# Design review: an antibody Fv against a DNA-binding protein from Dysosmobacter

The most distinctive residue at this site is an arginine near the end of a target helix. In the starting design both antibody chains reach it, with an aromatic ring and two acidic side chains. Around it lie a phenylalanine, a patch of acidic residues and a loop rich in lysine, so the binder has to satisfy grease, negative charge and positive charge within one footprint.

The target is a DNA-binding protein from Dysosmobacter, and the sequence shown may be only one domain of it. Everything below, structures and outcomes alike, is computed; nothing has been measured in an assay.

Target sequence: MSESRYYRDNLADILEFTEGRHLLSLEDVRRFTGIKKYSTLKNRFPFNGSKISAATLARSLSEVSK

Starting design, VH and VL: VH: QVQLVQSGAEVKKPGASVKLSCKASGFTFRKYVISWVRQAPGQGLEWMGEINPRLGITNYAQKFQGRVTITADTSTSTAYMELSSLRSEDTAVYYCARQEIIYIPSEGDSWAEIFESWGQGTLVTVSS VL: DIQMTQSPSSLSASVGDKVTITCHASQGISNELAWYQQKPGKAPKPLIYAADILQSGVPSRFSGGGSGADYTLTISSLQPEDFATYYCQQYYEDLFTFGQGTKVEIK

Backbone model:
Amino acid sequence: MSESRYYRDNLADILEFTEGRHLLSLEDVRRFTGIKKYSTLKNRFPFNGSKISAATLARSLSEVSK
Amino acid sequence: QVQLVQSGAEVKKPGASVKLSCKASGFTFRKYVISWVRQAPGQGLEWMGEINPRLGITNYAQKFQGRVTITADTSTSTAYMELSSLRSEDTAVYYCARQEIIYIPSEGDSWAEIFESWGQGTLVTVSS
Amino acid sequence: DIQMTQSPSSLSASVGDKVTITCHASQGISNELAWYQQKPGKAPKPLIYAADILQSGVPSRFSGGGSGADYTLTISSLQPEDFATYYCQQYYEDLFTFGQGTKVEIK
């Protein structure tokens, strides 16, 4: 099963943004997306506590983009 | 290499709207937030708002909320800003700028947000 | 919205002078502040970010300082190319605001 083209593009963009960090804070995602309210971020993305993996974020962004 | 090329000067009457364009080249458009900043003659800089082109997410300065609409077309790498209900006080040079996000790993892994790459500016004159 | 107030609005100085410009934020901004230089007819150019970090290629005569709500830009020995208008910009939290500008003119 091949990965979605959007998933690989999103993951590459995220890892470039974080300079290779695979675990993103709420602030990292806030800066990457431009979504300013933390409650909106927590509702839109599957954070585990205050963190989300680059792979999980890329997957979530790819599902929205289709 | 990075370029932001803006649409030409406009002359408008009070009450009209204006829609300006900002065409990007030399970088991956969807990856960067684009801001609009204006400057009235002899006056200071005024940030109007921004758009994340990938997600379509916008943020507007309070002063312009309700009058400004910022959009982006990723297929043409172009950002747009529309300002409605124009007044003489809206006479200004309008800039688009690419937001630079700079990672600062010292103490707390923080970020800076600055504007290094700017368009050439578009003069909008509002006069009766 | 966070208001940014610069002081002075303008100043006259001679080549070689030390110039200090201040920027006051309406609340603390945790060093999330940048300084820009703008020459007539041109777009602004960033000089400093994070209150005191020089942008690449900016001469060492420029320095930034301050904390909390009060920040400074200092030019240790003014050069002919430094006659321009200077702006502070905050990027704290959600929105950006610029100071009203400080025009540095030749005496």
């Amino acid at each position: 099963m091949s990965e979605s083209r959007y998933y690989r593009d999103n993951l590459a963009d995220i890892l470039e943004f974080t300079e290779g960090r695979h675990l993103l804070s709420l602030e990292d995602v806030r800066r990457f997306t431009g979504i300013k309210k933390y409650s909106t971020l927590k509702n839109r993305f599957p954070f585990n506590g205050s963190k989300i993996s680059a792979a999980t974020l890329a997957r979530s962004l790819s599902e929205v983009s289709k | 290499q990075v370029q932001l090329v803006q649409s030409g000067a406009e002359v408008k009457k009070p009450g009209a709207s204006v829609k300006l364009s900002c065409k990007a080249s030399g970088f991956t458009f969807r990856k960067y937030v684009i801001s609009w900043v204006r400057q009235a003659p002899g006056q200071g800089l005024e940030w109007m708002g921004e758009i994340n082109p990938r997600l379509g997410i916008t943020n507007y300065a309070q002063k312009f909320q309700g009058r400004v609409t910022i959009t982006a077309d990723t297929s043409t790498s172009t950002a747009y800003m529309e300002l409605s209900s124009l007044r003489s006080e809206d006479t200004a040079v309008y800039y688009c700028a690419r937001q630079e996000i700079i990672y600062i790993p010292s103490e707390g892994d923080s970020w800076a947000e600055i504007f290094e790459s700017w368009g050439q500016g578009t003069l909008v004159t509002v006069s009766s | 919205d966070i208001q940014m107030t610069q002081s002075p609005s303008s100043l006259s100085a001679s080549v070689g002078d030390k110039v200090t410009i201040t920027c006051h934020a309406s609340q603390g901004i945790s060093n999330e502040l940048a300084w820009y230089q703008q020459k007539p007819g041109k777009a602004p150019k960033p000089l400093i970010y994070a209150a005191d970090i020089l942008q690449s290629g900016v001469p060492s005569r420029f320095s930034g300082g301050g904390s909390g709500a009060d920040y400074t830009l200092t030019i240790s020995s003014l050069q002919p190319e430094d006659f321009a208008t200077y702006y502070c910009q905050q990027y704290y939290e959600d929105l950006f605001t610029f100071g009203q500008g400080t025009k540095v003119e030749i005496k």

Numbering runs sequentially along each chain as shown, not by an antibody scheme. The arginine is target Arg31, and the phenylalanine is target Phe17. In the starting model, VH Trp111 and VH Glu113 meet Arg31 from CDR-H3, and VL Glu32 meets it from CDR-L1. VH CDR-H1 and CDR-H2 cover acidic Asp13 and the loop around Gly34 and Lys36. This design is the first baseline, and each variant is compared with the best design so far.

## 1. VH p.Glu50Gln

The p.Glu50Gln variant is predicted to lose affinity for the target, so the baseline stays as it is. Residue 50 sits in CDR-H2, where the baseline's Glu50 forms a salt bridge with target Lys36. With Gln50 the model finds no reliable placement for the side chain. Glutamine is close in size but uncharged, so the likely cost is the lost charge pairing with the lysine.

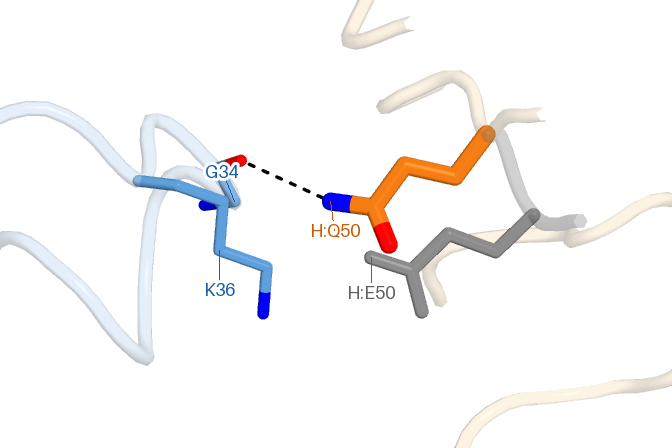
Close-up of VH p.Glu50Gln near target Gly34 and Lys36, with the old side chain in gray, the new one in orange and the target's residues in blue. Only one of the repeated predictions is pictured each time, with dashes for its possible hydrogen bonds; the discussion ignores those that don't recur across predictions.

## 2. VH p.Arg30Tyr

For the p.Arg30Tyr variant, the predicted affinity shows a gain, and this design becomes the baseline. Residue 30 is in CDR-H1. Arg30 makes a salt bridge with target Asp13; Tyr30 replaces it with a hydrogen bond to the same residue. Elsewhere, VH Arg54 now packs against target Phe32, VH Ile57 against Gly34 and VH Trp111 against Asp28. Tyrosine brings both a polar group and an aromatic ring, which may suit this spot better than charge alone.

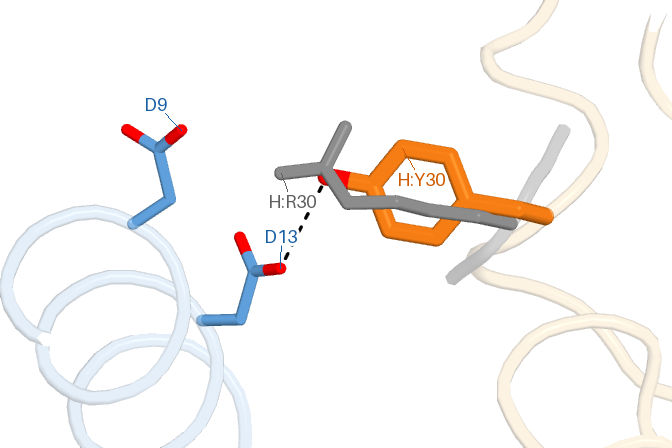
Close-up of VH p.Arg30Tyr near target Asp9 and Asp13.

## 3. VH p.Tyr30Arg + VH p.Ile57Val + VH p.Tyr103Phe

When p.Tyr30Arg + p.Ile57Val + p.Tyr103Phe is applied, contact with the target should weaken by a wide margin, and the baseline is kept. The first substitution restores the original arginine in CDR-H1, giving up Tyr30's hydrogen bond to target Asp13. In CDR-H2, Ile57 packs on target Gly34 and Ile35. In CDR-H3, Tyr103 lies against target Glu19 and Arg21 and hydrogen-bonds to Arg21. None of the three replacements settles into a dependable position. Phenylalanine cannot make tyrosine's side-chain hydrogen bond and valine is smaller than isoleucine, but the loss cannot be divided among the three.

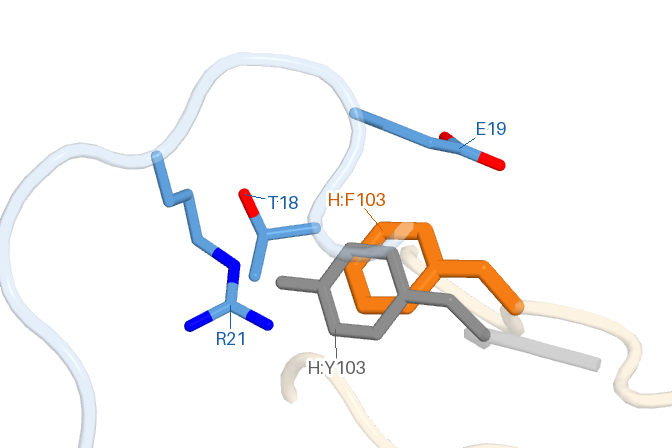
Close-up of VH p.Tyr103Phe near target Thr18, Glu19 and Arg21, with the variant laid onto the earlier design's pose.

## 4. VH p.Arg54Lys

Carrying p.Arg54Lys, the binder is now predicted to bind the target far less readily, and the baseline does not change. Arg54, in CDR-H2, packs on target Asp13 and Phe32 and forms a salt bridge with Asp13. No trustworthy contacts emerge for Lys54. Because lysine keeps the positive charge, charge alone seems not to be enough here; arginine's larger side chain may matter in this background.

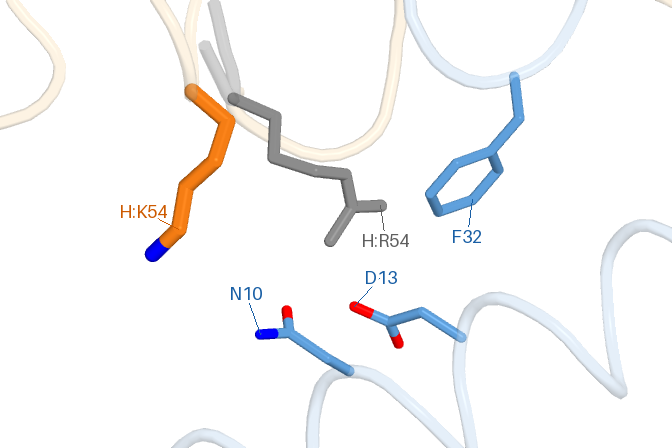
Close-up of VH p.Arg54Lys near target Asn10, Asp13 and Phe32, with the variant laid onto the earlier design's pose.

## 5. VH p.Tyr30Asn

Swap in p.Tyr30Asn and the design is expected to end up a far weaker binder, so Tyr30 remains in the baseline. This is the CDR-H1 position whose tyrosine hydrogen-bonds to target Asp13. The model cannot place Asn30 with any certainty. Asparagine is polar too, but it is smaller and has no aromatic ring, which suggests that polarity by itself does not meet the need.

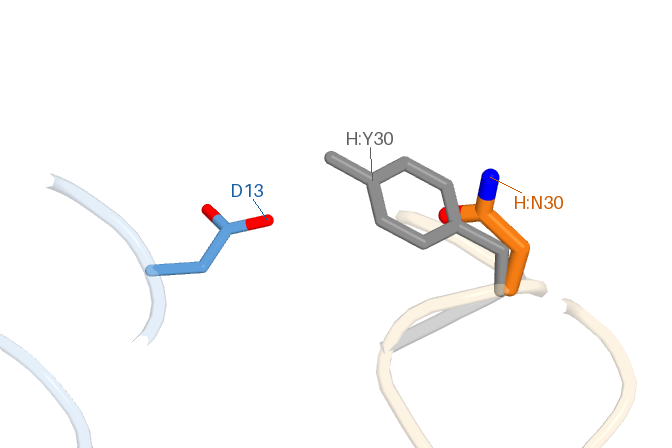
Close-up of VH p.Tyr30Asn near target Asp13, with the variant laid onto the earlier design's pose.

## 6. VH p.Arg54Leu

The model suggests that p.Arg54Leu leaves affinity for the target far lower than before, and the baseline keeps Arg54. The arginine's work in CDR-H2 is a salt bridge with target Asp13 and packing on Asp13 and Phe32. Leu54 has no well-defined position in the prediction. Leucine could in principle still pack against a phenylalanine, but it has no charge to offer Asp13, a probable reason for the drop.

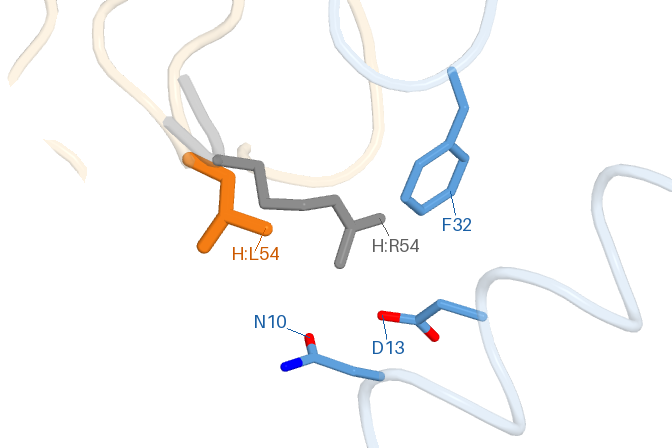
Close-up of VH p.Arg54Leu near target Asn10, Asp13 and Phe32, with the variant laid onto the earlier design's pose.

## 7. VH p.Tyr103Phe + VH p.Glu113Val + VL p.Glu32Lys

The p.Tyr103Phe + p.Glu113Val + p.Glu32Lys variant is predicted to lose much of its affinity for the target, and the baseline holds. In CDR-H3, Tyr103 packs on target Glu19 and Arg21 and hydrogen-bonds to Arg21, while Glu113 packs on target Arg31 and pairs with its charge. In CDR-L1, VL Glu32 forms a second salt bridge with Arg31. The new side chains cannot be located with assurance. Removing both acidic partners of Arg31 at once may be costly in this background, though the combination does not show which substitution does the harm.

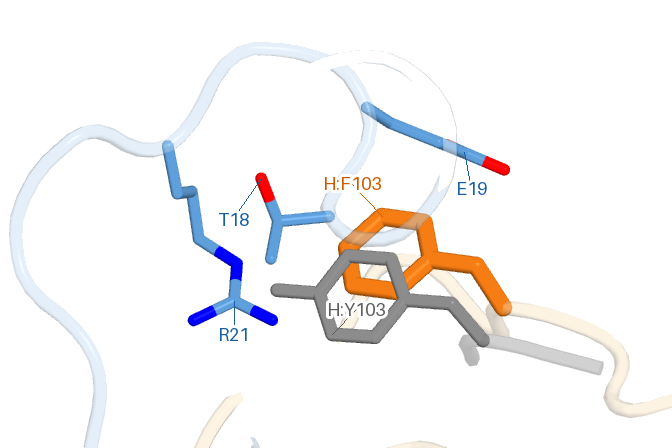
Close-up of VH p.Tyr103Phe near target Thr18, Glu19 and Arg21, with the variant laid onto the earlier design's pose.

## 8. VH p.Ile101Phe

For the p.Ile101Phe variant, the predicted affinity shows a large gain, and the design becomes the new baseline. Residue 101 is in CDR-H3, where Ile101 packs on target Phe17. Phe101 keeps that contact and also covers Arg31. Two contacts disappear: VH Trp111 no longer packs on target Asp28, and VL Glu32 no longer bridges to Arg31. The larger aromatic ring probably provides more surface for Phe17 and Arg31, outweighing those losses.

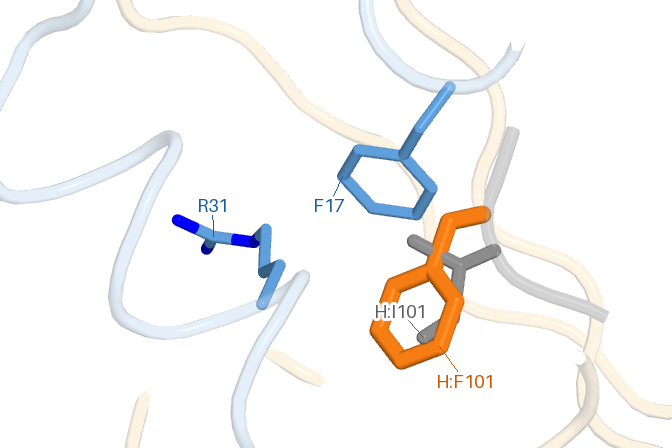
Close-up of VH p.Ile101Phe near target Phe17 and Arg31.

## 9. VH p.Phe101Tyr

When p.Phe101Tyr is applied, contact with the target should weaken, so the baseline retains Phe101. Yet the modelled contacts of this CDR-H3 residue look the same: both Phe101 and Tyr101 pack on target Phe17 and Arg31. They do not account for the drop. The added hydroxyl makes the ring more polar, which may be less welcome beside Phe17.

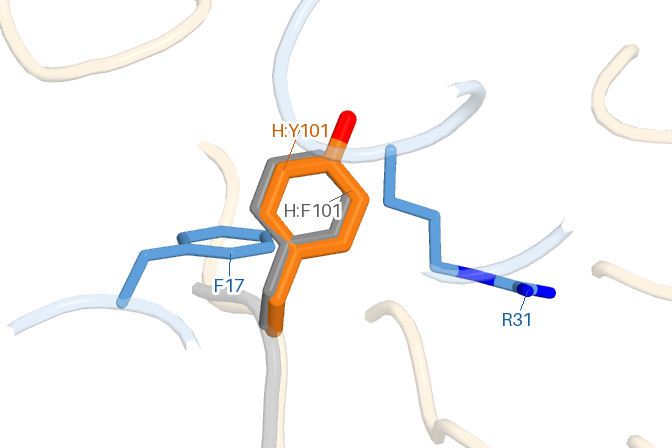
Close-up of VH p.Phe101Tyr near target Phe17 and Arg31.

## 10. VH p.Val33Phe

Carrying p.Val33Phe, the binder is now predicted to bind the target far less readily, and the baseline stays put. Val33, in CDR-H1, has no lasting contact with the target. Phe33 does gain one, packing on target Gly34, but the whole pose moves and VH Ile57 loses its own packing on Gly34. The bulkier ring may be displacing neighbours in this background.

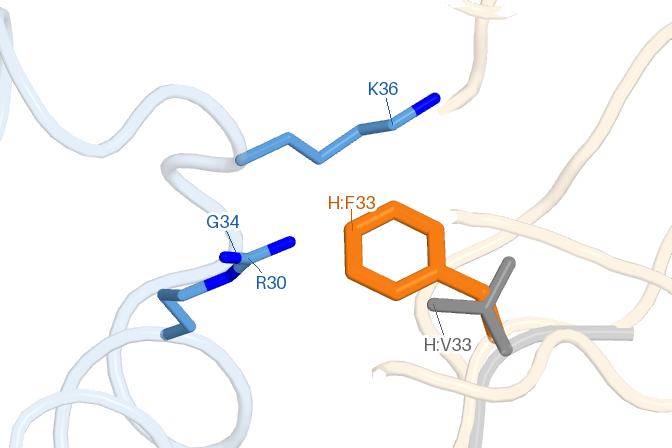
Close-up of VH p.Val33Phe near target Arg30, Gly34 and Lys36, with the old binder laid onto the new pose.

## 11. VL p.Glu32Lys + VL p.Glu93Gly

Swap in p.Glu32Lys + p.Glu93Gly and the design is expected to end up a stronger binder; it becomes the baseline. Residue 32 lies in CDR-L1 and residue 93 in CDR-L3. Neither glutamate has a steady target contact in the preceding baseline, and neither Lys32 nor Gly93 gains one. The contacts therefore leave the improvement unexplained, and the pair does not reveal whether one substitution or both are responsible.

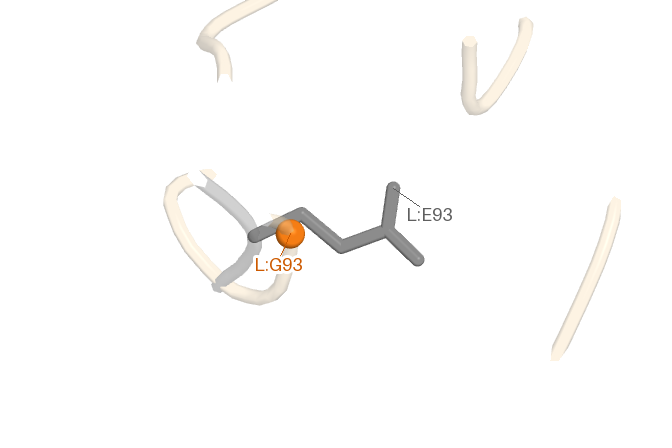
Close-up of VL p.Glu93Gly, with no target residue close enough to be drawn.

## 12. VH p.Asn52Tyr

The model suggests that p.Asn52Tyr leaves affinity for the target lower than before, and Asn52 stays in the baseline. This CDR-H2 asparagine hydrogen-bonds to the backbone of target Phe32 and Thr33 and packs on Thr33. Tyr52 packs more widely, on Phe32, Thr33 and Gly34, but keeps only the backbone bond to Phe32. Around it, VH Tyr30 and VH Arg54 stop packing on target Asp13, and VH Asn59 loses its bond to Gly34's backbone. New hydrogen bonds from VH Arg54 to Phe32's backbone, and from the backbone of VL Asp94 to Lys36, do not appear to compensate. The larger side chain probably disturbs its neighbours.

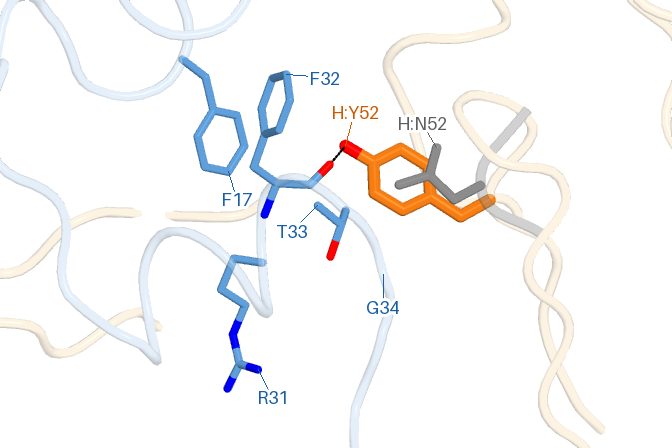
Close-up of VH p.Asn52Tyr near target Phe17, Arg31, Phe32, Thr33 and Gly34.

## 13. VH p.Trp111Glu + VL p.Asp94Trp

The p.Trp111Glu + p.Asp94Trp variant is predicted to lose much of its affinity for the target, and the baseline is unchanged. In CDR-H3, Trp111 packs on target Phe17, Glu27 and Arg31 and hydrogen-bonds to Asp28. In CDR-L3, VL Asp94 forms salt bridges with target Arg30 and Lys37 and packs on Lys36. Neither replacement adopts a position the model can support. The substitutions put an acid near acidic Glu27 and Asp28 and remove one facing basic residues, a plausible double mismatch, but their shares cannot be separated.

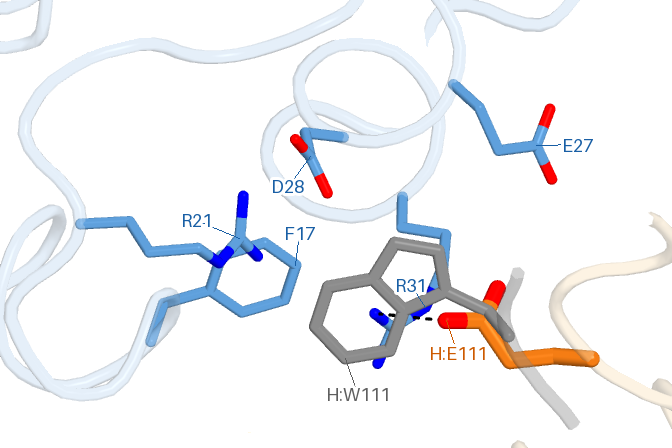
Close-up of VH p.Trp111Glu near target Phe17, Arg21, Glu27, Asp28 and Arg31.

## 14. VH p.Val33Phe + VH p.Arg54Lys + VH p.Glu113Ile

For the p.Val33Phe + p.Arg54Lys + p.Glu113Ile variant, the predicted affinity shows a gain, and the design becomes the baseline. Phe33, in CDR-H1, now packs on target Phe32, Thr33 and Gly34, where Val33 has no steady contact. Lys54, in CDR-H2, keeps arginine's packing and salt bridge with Asp13 and adds a hydrogen bond to Asn10. Ile113, in CDR-H3, gives up Glu113's salt bridge with Arg31 but still packs on it. VH Ile57 also gains packing on Thr33, and the backbone of VL Tyr91 hydrogen-bonds to Arg31, while VH Lys31 loses its salt bridge with Asp13. The first two substitutions each fail alone in earlier backgrounds, so their effect seems to depend on context; the gain belongs to the combination.

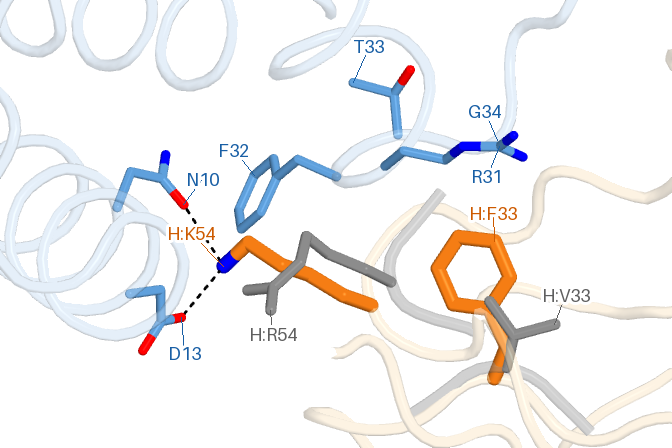
Close-up of VH p.Arg54Lys and VH p.Val33Phe near target Asn10, Asp13, Arg31, Phe32, Thr33 and Gly34.

## 15. VH p.Tyr30Trp + VH p.Phe101Leu + VL p.Asp94Leu

When p.Tyr30Trp + p.Phe101Leu + p.Asp94Leu is applied, contact with the target should weaken severely, and the baseline stands. In CDR-H1, Trp30 still packs on target Asp13 but loses tyrosine's hydrogen bond to it. In CDR-H3, Leu101 keeps Arg31 but drops Phe17. In CDR-L3, VL Leu94 still packs on Lys36 but loses the salt bridges with Arg30 and Lys37. Each replacement keeps some packing and gives up a more specific or broader contact, which probably explains the fall jointly.

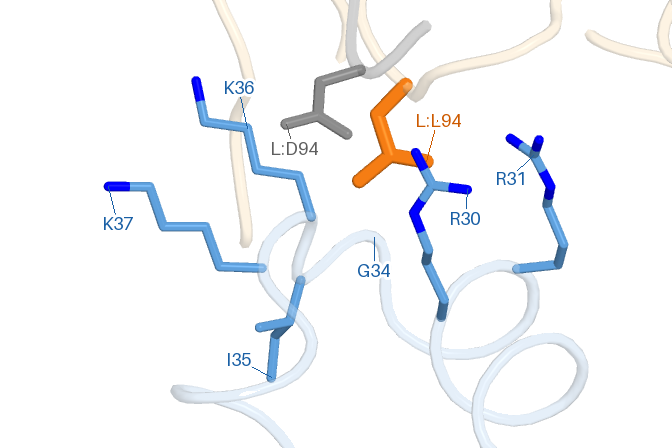
Close-up of VL p.Asp94Leu near target Arg30, Arg31, Gly34, Ile35, Lys36 and Lys37.

## 16. VH p.Phe33Thr

Carrying p.Phe33Thr, the binder is now predicted to bind the target far less readily, so the baseline keeps Phe33. That CDR-H1 ring packs on target Phe32, Thr33 and Gly34. Thr33 on the binder cannot be positioned reliably. Threonine is small and has no ring, so it probably cannot replace the lost hydrophobic surface.

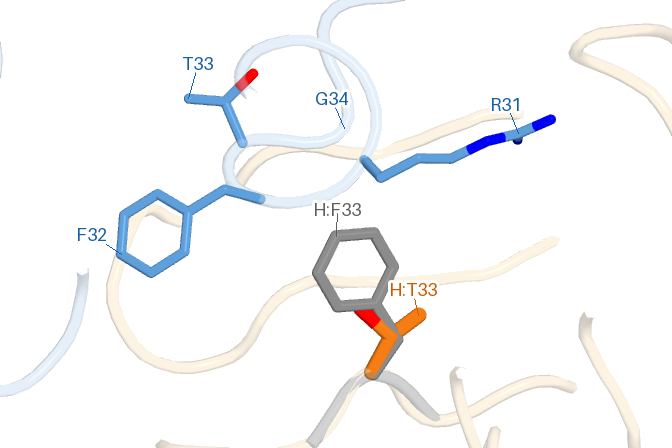
Close-up of VH p.Phe33Thr near target Arg31, Phe32, Thr33 and Gly34, with the variant laid onto the earlier design's pose.

## 17. VH p.Asp109Asn

Swap in p.Asp109Asn and the design is expected to bind about as well as the baseline, which is retained. Asp109, in CDR-H3, packs on target Ser25 but places its negative charge close to Asp28. Asn109 has no steady target contact. Losing the packing while relieving the like-charge clash may roughly cancel out.

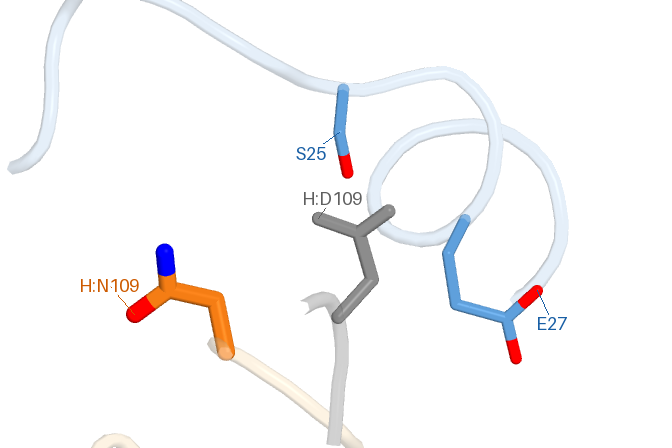
Close-up of VH p.Asp109Asn near target Ser25 and Glu27.

## The best design, and what this target wants

The overall best is the variant from section 14, predicted to bind far better than the starting design. It carries p.Arg30Tyr, p.Val33Phe, p.Arg54Lys, p.Ile101Phe and p.Glu113Ile in VH, and p.Glu32Lys and p.Glu93Gly in VL.

Final design, VH and VL: VH: QVQLVQSGAEVKKPGASVKLSCKASGFTFYKYFISWVRQAPGQGLEWMGEINPKLGITNYAQKFQGRVTITADTSTSTAYMELSSLRSEDTAVYYCARQEFIYIPSEGDSWAIIFESWGQGTLVTVSS VL: DIQMTQSPSSLSASVGDKVTITCHASQGISNKLAWYQQKPGKAPKPLIYAADILQSGVPSRFSGGGSGADYTLTISSLQPEDFATYYCQQYYGDLFTFGQGTKVEIK

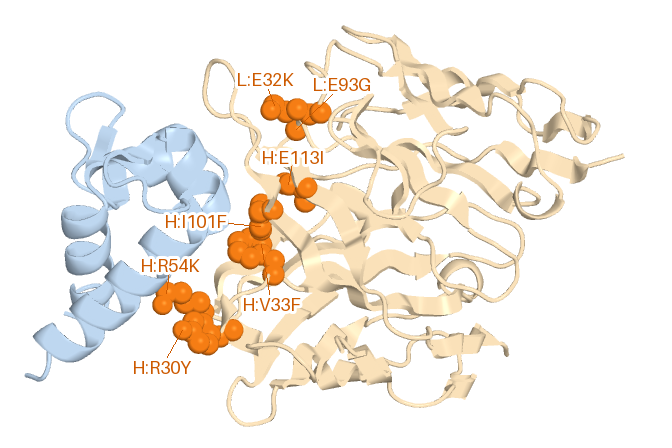
The whole final complex, with the target in pale blue, the binder in pale orange and the side chains that differ from the start as orange spheres.

The predictions favor an aromatic centre in CDR-H3. At VH 101, phenylalanine against target Phe17 and Arg31 is preferred to isoleucine, and tyrosine is a step down from it. Trp111 is worth keeping beside it, although its replacement by glutamate is tested only alongside another change.

Facing target Asp13, VH 30 favors tyrosine over arginine and asparagine; tryptophan fails only as part of a trio. VH 54 calls for a positive charge: leucine fares badly, arginine serves well, and lysine succeeds only in combination with Phe33 and Ile113. Phe33 is likewise sensitive to context, harmful in one background yet far better than threonine in the final one.

Around the basic loop, the predictions favor an acid at VH 50 for Lys36, and probably one at VL 94 for Arg30 and Lys37, though VL 94 changes only in company. Asn52 in VH, with its bonds to the target's backbone, is better left compact.

Some positions remain less certain. VH 113 tolerates isoleucine in place of glutamate within the final combination, while valine appears only in a failing one. Phenylalanine at VH 103 and valine at VH 57 also appear only in failing groups, so keeping tyrosine and isoleucine is the cautious choice. VH 109 accepts aspartate or asparagine about equally. The paired VL changes at 32 and 93 help for reasons the contacts do not show.

What to avoid, on these predictions, is uncharged side chains opposite Asp13 at VH 54 or Lys36 at VH 50, small residues at VH 33 in the final background, and extra bulk at VH 52.